The nanobody covered a mixed surface of strands and loops on a gammaproteobacterial aldehyde-activating protein, where aromatic and aliphatic side chains lay among several glutamates and a few basic residues. All structures and outcomes described here were predicted by computation, and none was measured in an experiment.

Target sequence: MQRSASCSCGQLTINVSGEPGFVVACNCLKCQKRTGSVFGVSAYFEDTQVDSVTGNATLFEKVSDSGNLSKRHFCPECGTTVYWQGASLPDKTGIAVGCFSDPNFPEPEMVVWTSSKHGWVTYPDAWLSSDTQEFDRSS

Starting nanobody: QLQLVESGGGLVQAGGSLRLSCTASGSSKGMGWFRQGPGKEREFVAYIIIFFGIKYYADSVKGRFTISRDNAKNTLYLQMNSLKSEDTAVYYCAAIIRRRTSTEAVWGKGTRVTVSS

Predicted starting complex, target first:
């Protein structure tokens, strides 16, 4: 199955094949700032699932508190952040779920950072949730 | 239908250790442990995001509990060290499955852990 995610004006487009490996709803303040909304929903793909990127992107780079480089790609014409990579998740590409413009896109597998969730936001009771997250990569 | 069977619960003295197991009848997007103590709501303990190989832990168990998975056996483990009376609970294995676009949690029946002082 092939999917396209685009910025608001359409010029920056990323094309993927196959299903997303992980879909998450994140309530952290960084995701709130990235989206300009009350949470973000991200889909992660293997880099080998990324078929192409077309159009022009501006790169926003940030080094995390742990020293890992994060790269966000946004449309310089309309401002939409479409996809990103980070050294902490090698060989993976994150894509903003809203950019697929598909209300039938696969649901989040988990809801994280509920400790910074806006109080009026609710998620289906059947979903697993975590109030914070600290990654342990020893596995 | 995905089935989850927990084992390894029991009675243990404070400071002791137990290892819980959860065997899954099939594949899932992720697996974890939750627990429910007497008179309390079910709370998160630990989780593995299989796609990333990343582990989450509740603050109350960090440094004492270790989650791991044996992919060949479809088995999730929780190694619990330095057990405290507060860890007394029924421990539930949970897994996430995808049904077309929908996400659903599947739960085991639980295994009881009692920590005596």
């Amino acid at each position: 199955m092939q999917r396209s995610a685009s910025c608001s004006c359409g010029q920056l487009t990323i094309n993927v094949s196959g299903e997303p490996g992980f879909v998450v709803a994140c309530n952290c303040l960084k995701c709130q700032k990235r989206t300009g909304s009350v949470f973000g929903v991200s889909a992660y793909f293997e880099d080998t699932q990324v078929d192409s990127v077309t159009g022009n992107a501006t790169l926003f780079e940030k080094v995390s508190d742990s020293g890992n480089l994060s790269k966000r790609h946004f449309c310089p014409e309309c401002g939409t952040t479409v996809y990103w990579q980070g050294a902490s998740l090698p060989d993976k590409t994150g894509i903003a779920v809203g950019c697929f413009s598909d209300p039938n896109f696969p649901e989040p597998e988990m809801v994280v950072w509920t400790s910074s969730k806006h109080g009026w936001v609710t998620y289906p009771d059947a979903w697993l949730s975590s109030d914070t997250q600290e990654f342990d990569r020893s596995s | 239908q995905l089935q989850l069977v927990e084992s390894g619960g029991g009675l243990v003295q404070a400071g002791g250790s137990l290892r819980l197991s959860c065997t899954a009848s099939g594949s899932s997007k992720g697996m974890g442990w939750f627990r429910q103590g007497p008179g309390k709501e079910r709370e998160f303990v630990a989780y593995i995001i299989i796609f990333f190989g990343i582990k989450y832990y509740a603050d109350s168990v960090k440094g004492r509990f270790t989650i791991s998975r044996d992919n060949a056996k479809n088995t999730l483990y929780l190694q619990m060290n330095s057990l405290k009376s507060e860890d007394t609970a029924v421990y539930y294995c949970a897994a996430i499955i995808r049904r077309r676009t929908s996400t659903e949690a599947v739960w085991g029946k639980g295994t009881r852990v009692t920590v005596s002082s």

Residues were numbered sequentially along each chain, without an antibody numbering scheme. In the starting complex, binder Phe51 and Phe52 lay against target Phe22, Tyr44 and Lys92. Several hydrophobic binder residues surrounded target Leu128, while binder Arg98, Thr101 and Thr103 followed the target loop from Pro106 to Glu109. Each mutant was built on and compared with the baseline, the best design up to that point.

Phe52→Tyr/Lys55→Asp/Thr101→Ser, when placed in the starting design, shifted predicted binding unfavorably. Tyr52 kept the phenylalanine's contacts with target Phe22, Tyr44, Leu89 and Lys92, and Asp55 had no lasting partner. Ser101 retained the backbone hydrogen bond to target Glu107 but traded packing against Pro106 for a hydrogen bond to Asn104. These changes did not single out a cause.

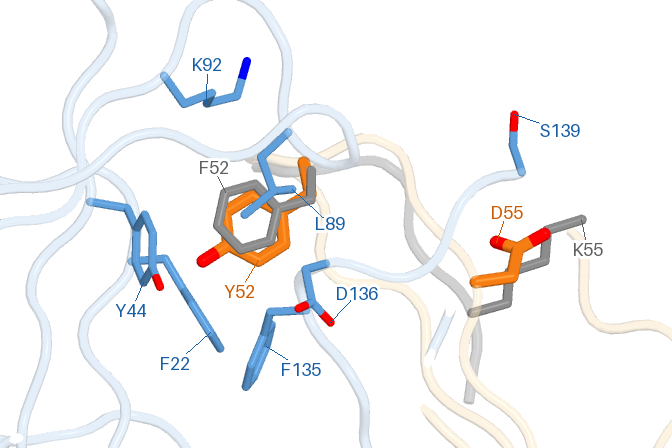
Phe52→Tyr and Lys55→Asp near target Phe22, Tyr44, Lys92 and Asp136, with old side chains in gray, new ones in orange and target residues in blue. In every panel, a dashed line is a polar contact in that particular model; the description keeps to bonds found in a majority of the models.

In simulations of the complex, the Phe52→Tyr mutant was predicted to bind far less favorably than the baseline, and it could not be placed reliably on the target. The largely nonpolar site around target Phe22 and Leu89 may accommodate a hydroxyl poorly, although that would not explain why the preceding triple mutant suffered less.

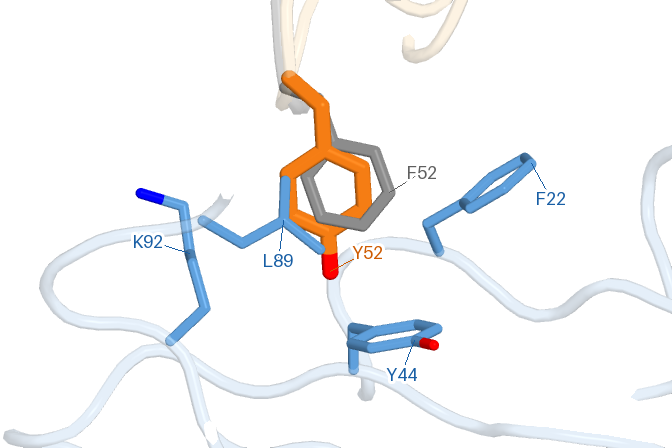
Phe52→Tyr beside target Phe22, Tyr44, Leu89 and Lys92.

For Lys29→Asn/Ile54→Tyr/Lys55→Pro, the modelled interface bound much worse. Lys29 had formed a salt bridge with target Glu109 and a hydrogen bond to the Gly21 backbone. The mutant sat differently, with Asn29 against target Met110 and Ser129, and Tyr54 lacked the isoleucine's contact with target Phe135. Either the lost charge or a backbone constrained by proline could have contributed.

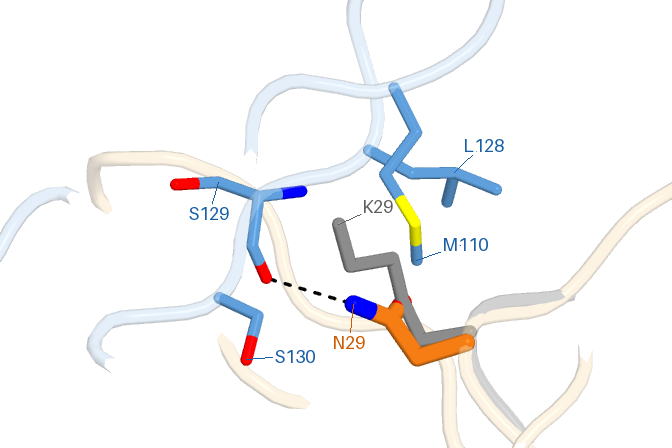
Lys29→Asn near target Met110, Leu128 and Ser129, with the earlier binder superimposed on the mutant's pose.

Phe52→Glu/Lys55→Tyr was predicted to make the nanobody a far looser binder. Glu52 paired with target Lys92 but lay close to the like charge of Glu46, and neighboring binder Phe51 lost contact with target Gly21, Phe22 and Tyr44. Tyr55 gained contacts along target Asp136 to Ser138, which apparently did not make up for the disrupted aromatic cluster.

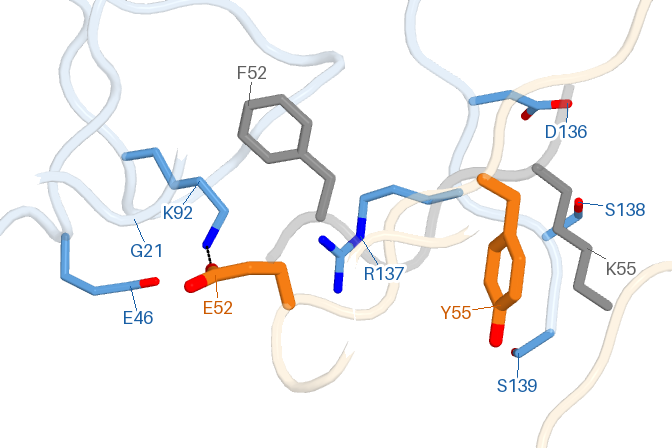
Phe52→Glu and Lys55→Tyr with target Glu46, Lys92, Asp136 and Arg137.

With Gly53→Thr/Ile96→Lys, computed binding dropped sharply. Ile96 had rested against target Glu109 and Leu128, whereas Lys96 found no stable partner, and Thr53 only grazed the target's C-terminal residues. The binder shifted, separating its Phe34 from target Leu128. A charge may be unwelcome beside that leucine, though the loss of glycine's flexibility could also have mattered.

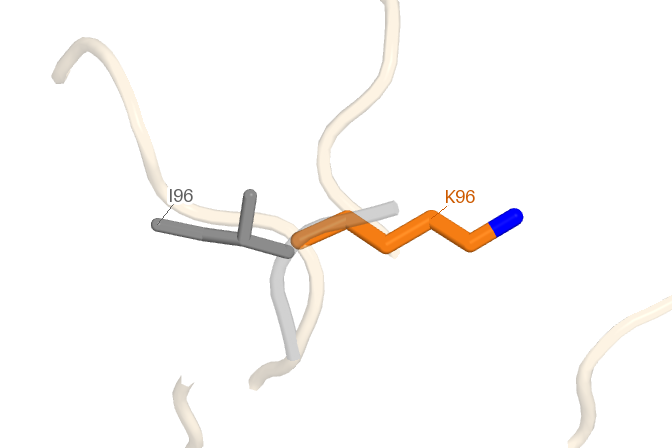
Ile96→Lys, with the earlier binder superimposed on the mutant's pose.

Between the baseline and the Ser102→Tyr mutant, the better predicted binder was the baseline. The tyrosine packed against target Glu107, which the serine had only brushed. However, binder Lys29 lost its salt bridge to target Glu109, and binder Thr101 and Thr103 each lost an interaction with the same loop, suggesting that the ring disturbed its neighbors.

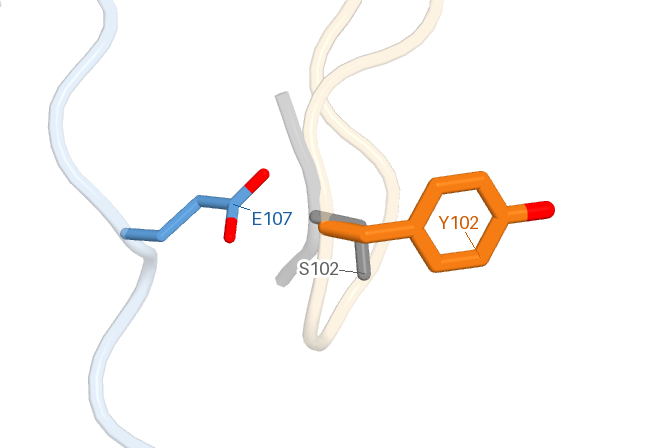
Ser102→Tyr beside target Glu107.

Introducing Phe51→Val/Ile96→Leu/Thr101→Ile shifted predicted binding strongly for the worse, and no dependable binding geometry emerged. Phe51 had spanned target Gly21, Phe22, Tyr44, Phe45, Glu46 and Lys92, a surface that valine is probably too small to cover. Its effect could not be separated from those of the other mutations.

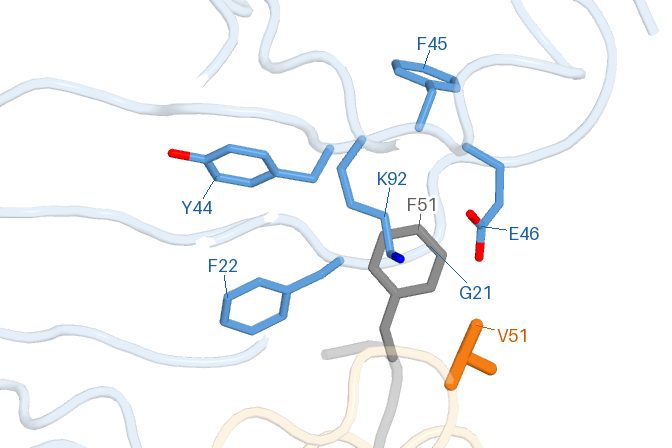
Phe51→Val among target Phe22, Tyr44, Phe45 and Lys92.

In the simulated complex, the Ser102→Trp mutant was computed to bind much less favorably than the baseline. The binder moved, bringing Trp102 onto target Leu128, while binder Phe34, Tyr47 and Ile96 lost contacts with target Leu128, Met110 and Glu109, respectively. Together with the tyrosine result, this suggested that a bulky, rigid ring fitted poorly at position 102.

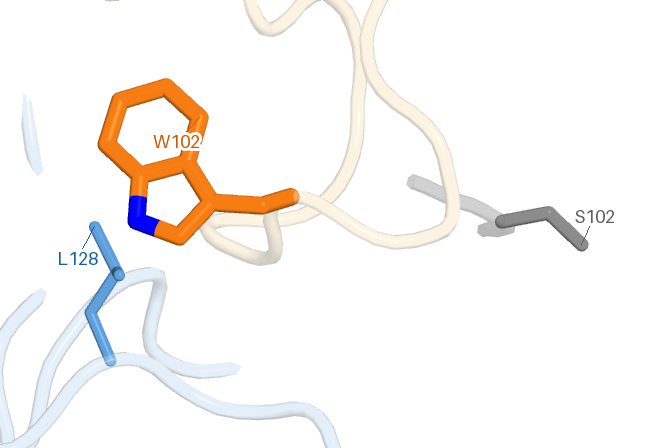
Ser102→Trp beside target Leu128, with the earlier binder superimposed on the mutant's pose.

The Phe52→Arg/Ile96→His interface was computed to bind far worse. Both mutations put polar side chains where hydrophobic ones had met the target, near its Phe22 and Leu128. That offered a plausible explanation, but the mutant's placement was too uncertain for its contacts to be read.

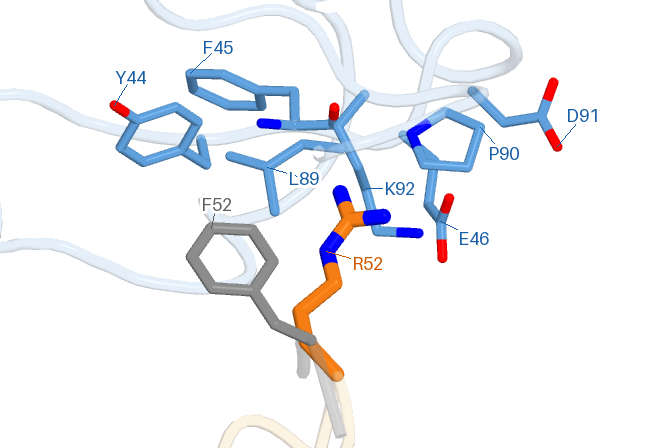
Phe52→Arg near target Tyr44, Glu46, Leu89 and Lys92, with the mutant superimposed on the baseline pose.

Lys29→Asp/Phe52→Ile/Ile54→Tyr gave a much looser binder in the prediction, again without a trustworthy pose. In the baseline geometry, Asp29 would face the like charge of target Glu109, and Ile52 would offer no ring to target Phe22 and Tyr44. Neither effect was isolated.

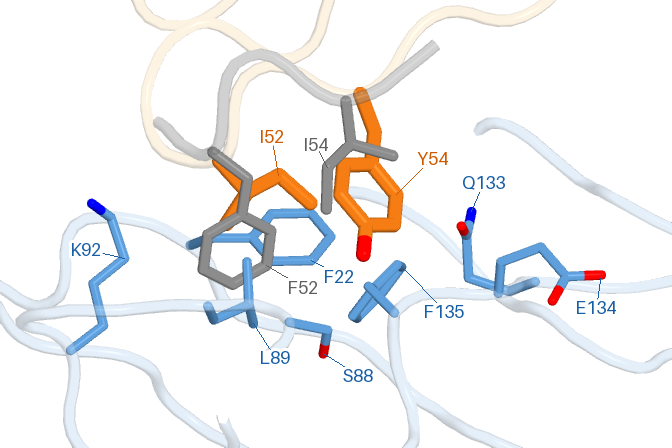
Phe52→Ile and Ile54→Tyr near target Phe22, Leu89, Lys92 and Phe135.

With Lys55→Ile, modelled binding held about steady, and the baseline was retained. The lysine had made only glancing contact with target Glu134, and the isoleucine made none that persisted, consistent with a position at the margin of the interface.

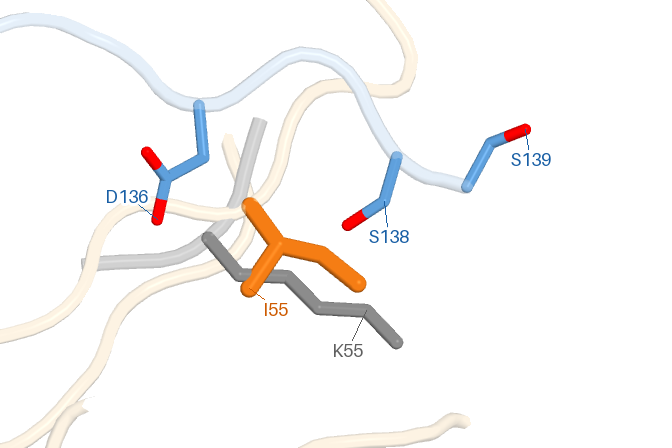
Lys55→Ile near target Asp136, Ser138 and Ser139.

Of the baseline and the Thr101→Ser mutant, neither was clearly the better predicted binder, so threonine stayed. Serine gave up packing against target Pro106 but preserved the main-chain hydrogen bond with Glu107. The threonine's methyl group therefore seemed to contribute little.

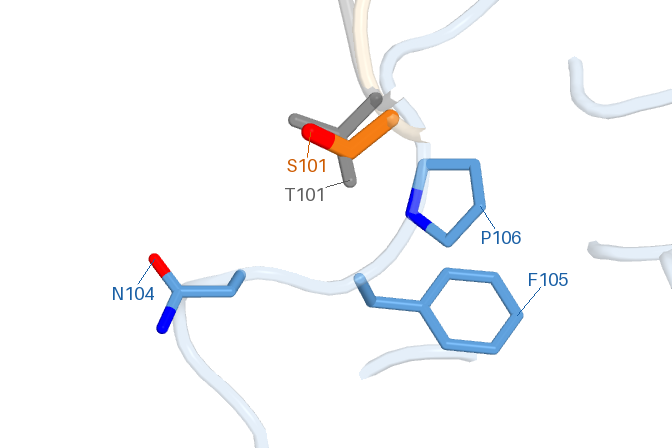
Thr101→Ser beside target Asn104, Phe105 and Pro106.

Ala105→Leu, when placed in the baseline, shifted predicted binding favorably and was carried forward. Alanine had touched target Leu128 and formed a backbone hydrogen bond with Ala126, whereas leucine packed against Ala126. The larger side chain may have buried more nonpolar surface there. Other interactions were lost, however, including the salt bridge from binder Lys29 to target Glu109, so the contacts did not fully explain the gain.

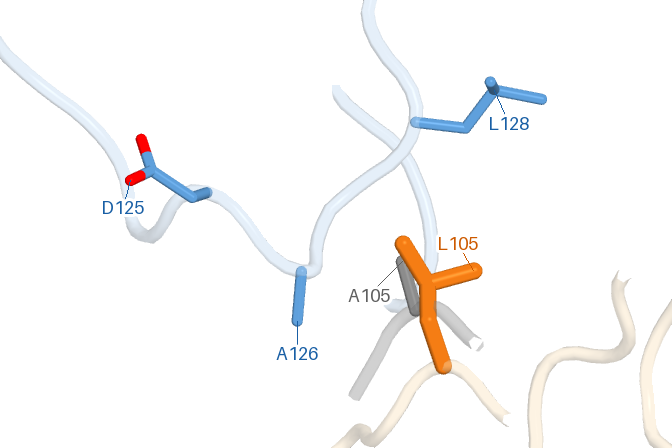
Ala105→Leu near target Asp125, Ala126 and Leu128.

The Gly30→Ile/Ser102→Arg mutant was predicted to bind more favorably than the Leu105 baseline and replaced it. Glycine had made no lasting contact, while Ile30 reached target Phe22, Glu109, Met110 and Leu128, apparently filling a space between the hydrophobic patches. Arg102 lay against target Glu107, where a flexible, positive side chain may fit better than the aromatic rings had. The contribution of each mutation remained unresolved.

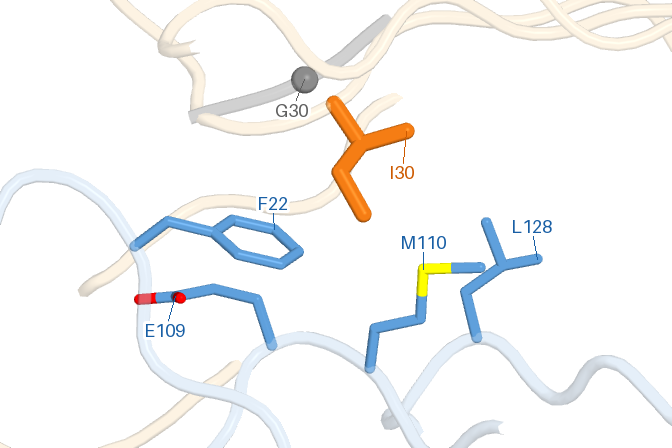
Gly30→Ile among target Phe22, Glu109, Met110 and Leu128.

For Phe52→Glu, the modelled interface bound worse, and phenylalanine was kept. Glutamate still touched target Phe22 and Leu89 and formed a salt bridge with Arg137, but it gave up Tyr44, Lys92 and Phe135. Binder Ile30 also lost contact with target Phe22. The ion pair was apparently worth less than the ring's broad packing.

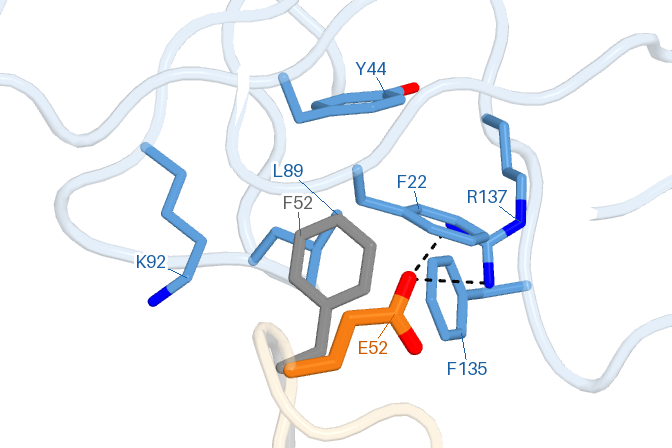
Phe52→Glu with target Phe22, Tyr44, Leu89 and Arg137.

Tyr56→His/Arg98→Gln was predicted to make binding neither appreciably tighter nor looser, and it was not adopted. Tyr56 was only marginally engaged in this baseline, and His56 had no stable contact. Gln98 stayed against target Pro106, replaced arginine's salt bridge to Glu109 with a hydrogen bond, and bonded to the backbone of Glu107 instead of Pro20. A neutral hydrogen-bond donor thus appeared adequate there.

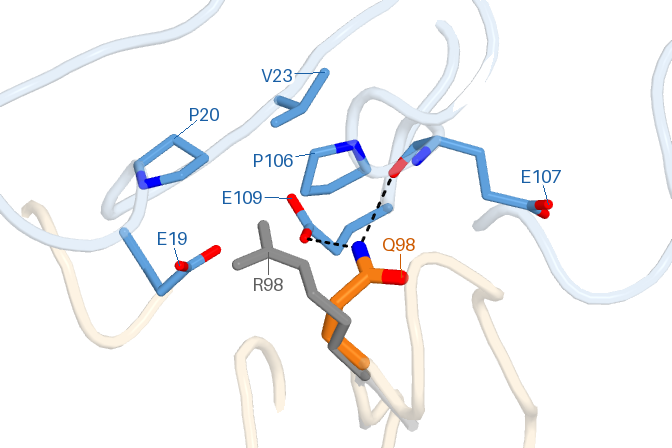
Arg98→Gln near target Pro20, Pro106, Glu107 and Glu109.

With Ile54→Asp/Ile96→Trp/Arg100→Gly, computed binding rose, and all three mutations were kept. Asp54 exchanged packing against target Phe135 for a salt bridge with Arg137. Trp96 left target Glu109 but maintained contact with Leu128, reached Trp127 and formed a hydrogen bond to the Ala126 backbone. Its indole offers both a broad nonpolar face and an NH donor, which may suit this site. Position 100 had no steady contact before or after, and no single mutation could be credited.

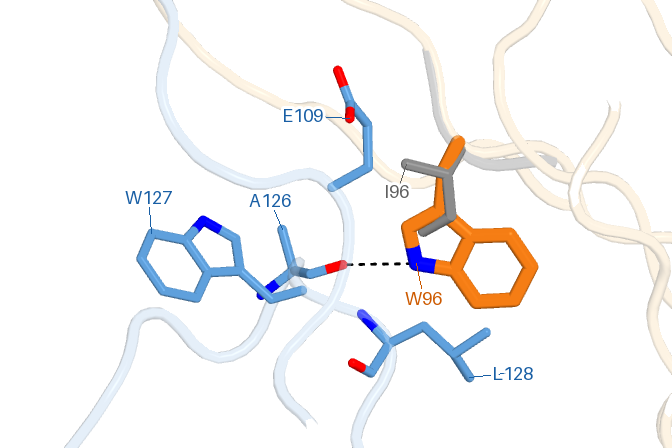
Ile96→Trp beside target Glu109, Ala126, Trp127 and Leu128.

The best design overall carried Gly30→Ile/Ile54→Asp/Ile96→Trp/Arg100→Gly/Ser102→Arg/Ala105→Leu. It was predicted to bind far better than the starting nanobody, and its interface was modelled with confidence.

Final nanobody: QLQLVESGGGLVQAGGSLRLSCTASGSSKIMGWFRQGPGKEREFVAYIIIFFGDKYYADSVKGRFTISRDNAKNTLYLQMNSLKSEDTAVYYCAAWIRRGTRTELVWGKGTRVTVSS

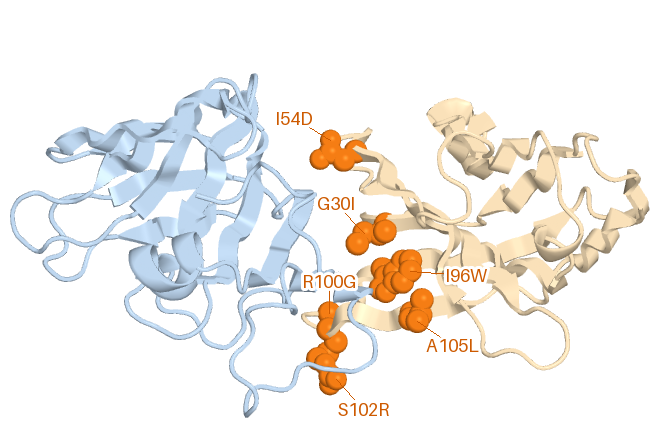
The whole final complex, with the target in pale blue, the binder in pale orange and side chains that differ from the start as orange spheres.

Taken together, the predictions favored a binder with a hydrophobic center and a polar rim. Phenylalanines at binder positions 51 and 52 covered target Phe22 and Tyr44. In the best design, binder Ile30, Tyr47 and Ile49 extended that coverage over target Met110, while binder Trp96 and Leu105 met the target stretch from Ala126 to Leu128. At the rim, the target loop around Glu107 took backbone hydrogen bonds from small polar residues at binder positions 101 and 103. Binder Arg102 and Asp54 supplied complementary charges for target Glu107 and Arg137, although support for these two, as for Ile30 and Trp96, came only from combined mutations.

The predictions disfavored every mutant that replaced binder Phe52, even with tyrosine, as well as large aromatic side chains at position 102. Less directly, the combined mutants argued against shrinking binder Phe51, replacing Lys29 with asparagine or aspartate, placing tyrosine at position 54, or putting lysine or histidine at position 96.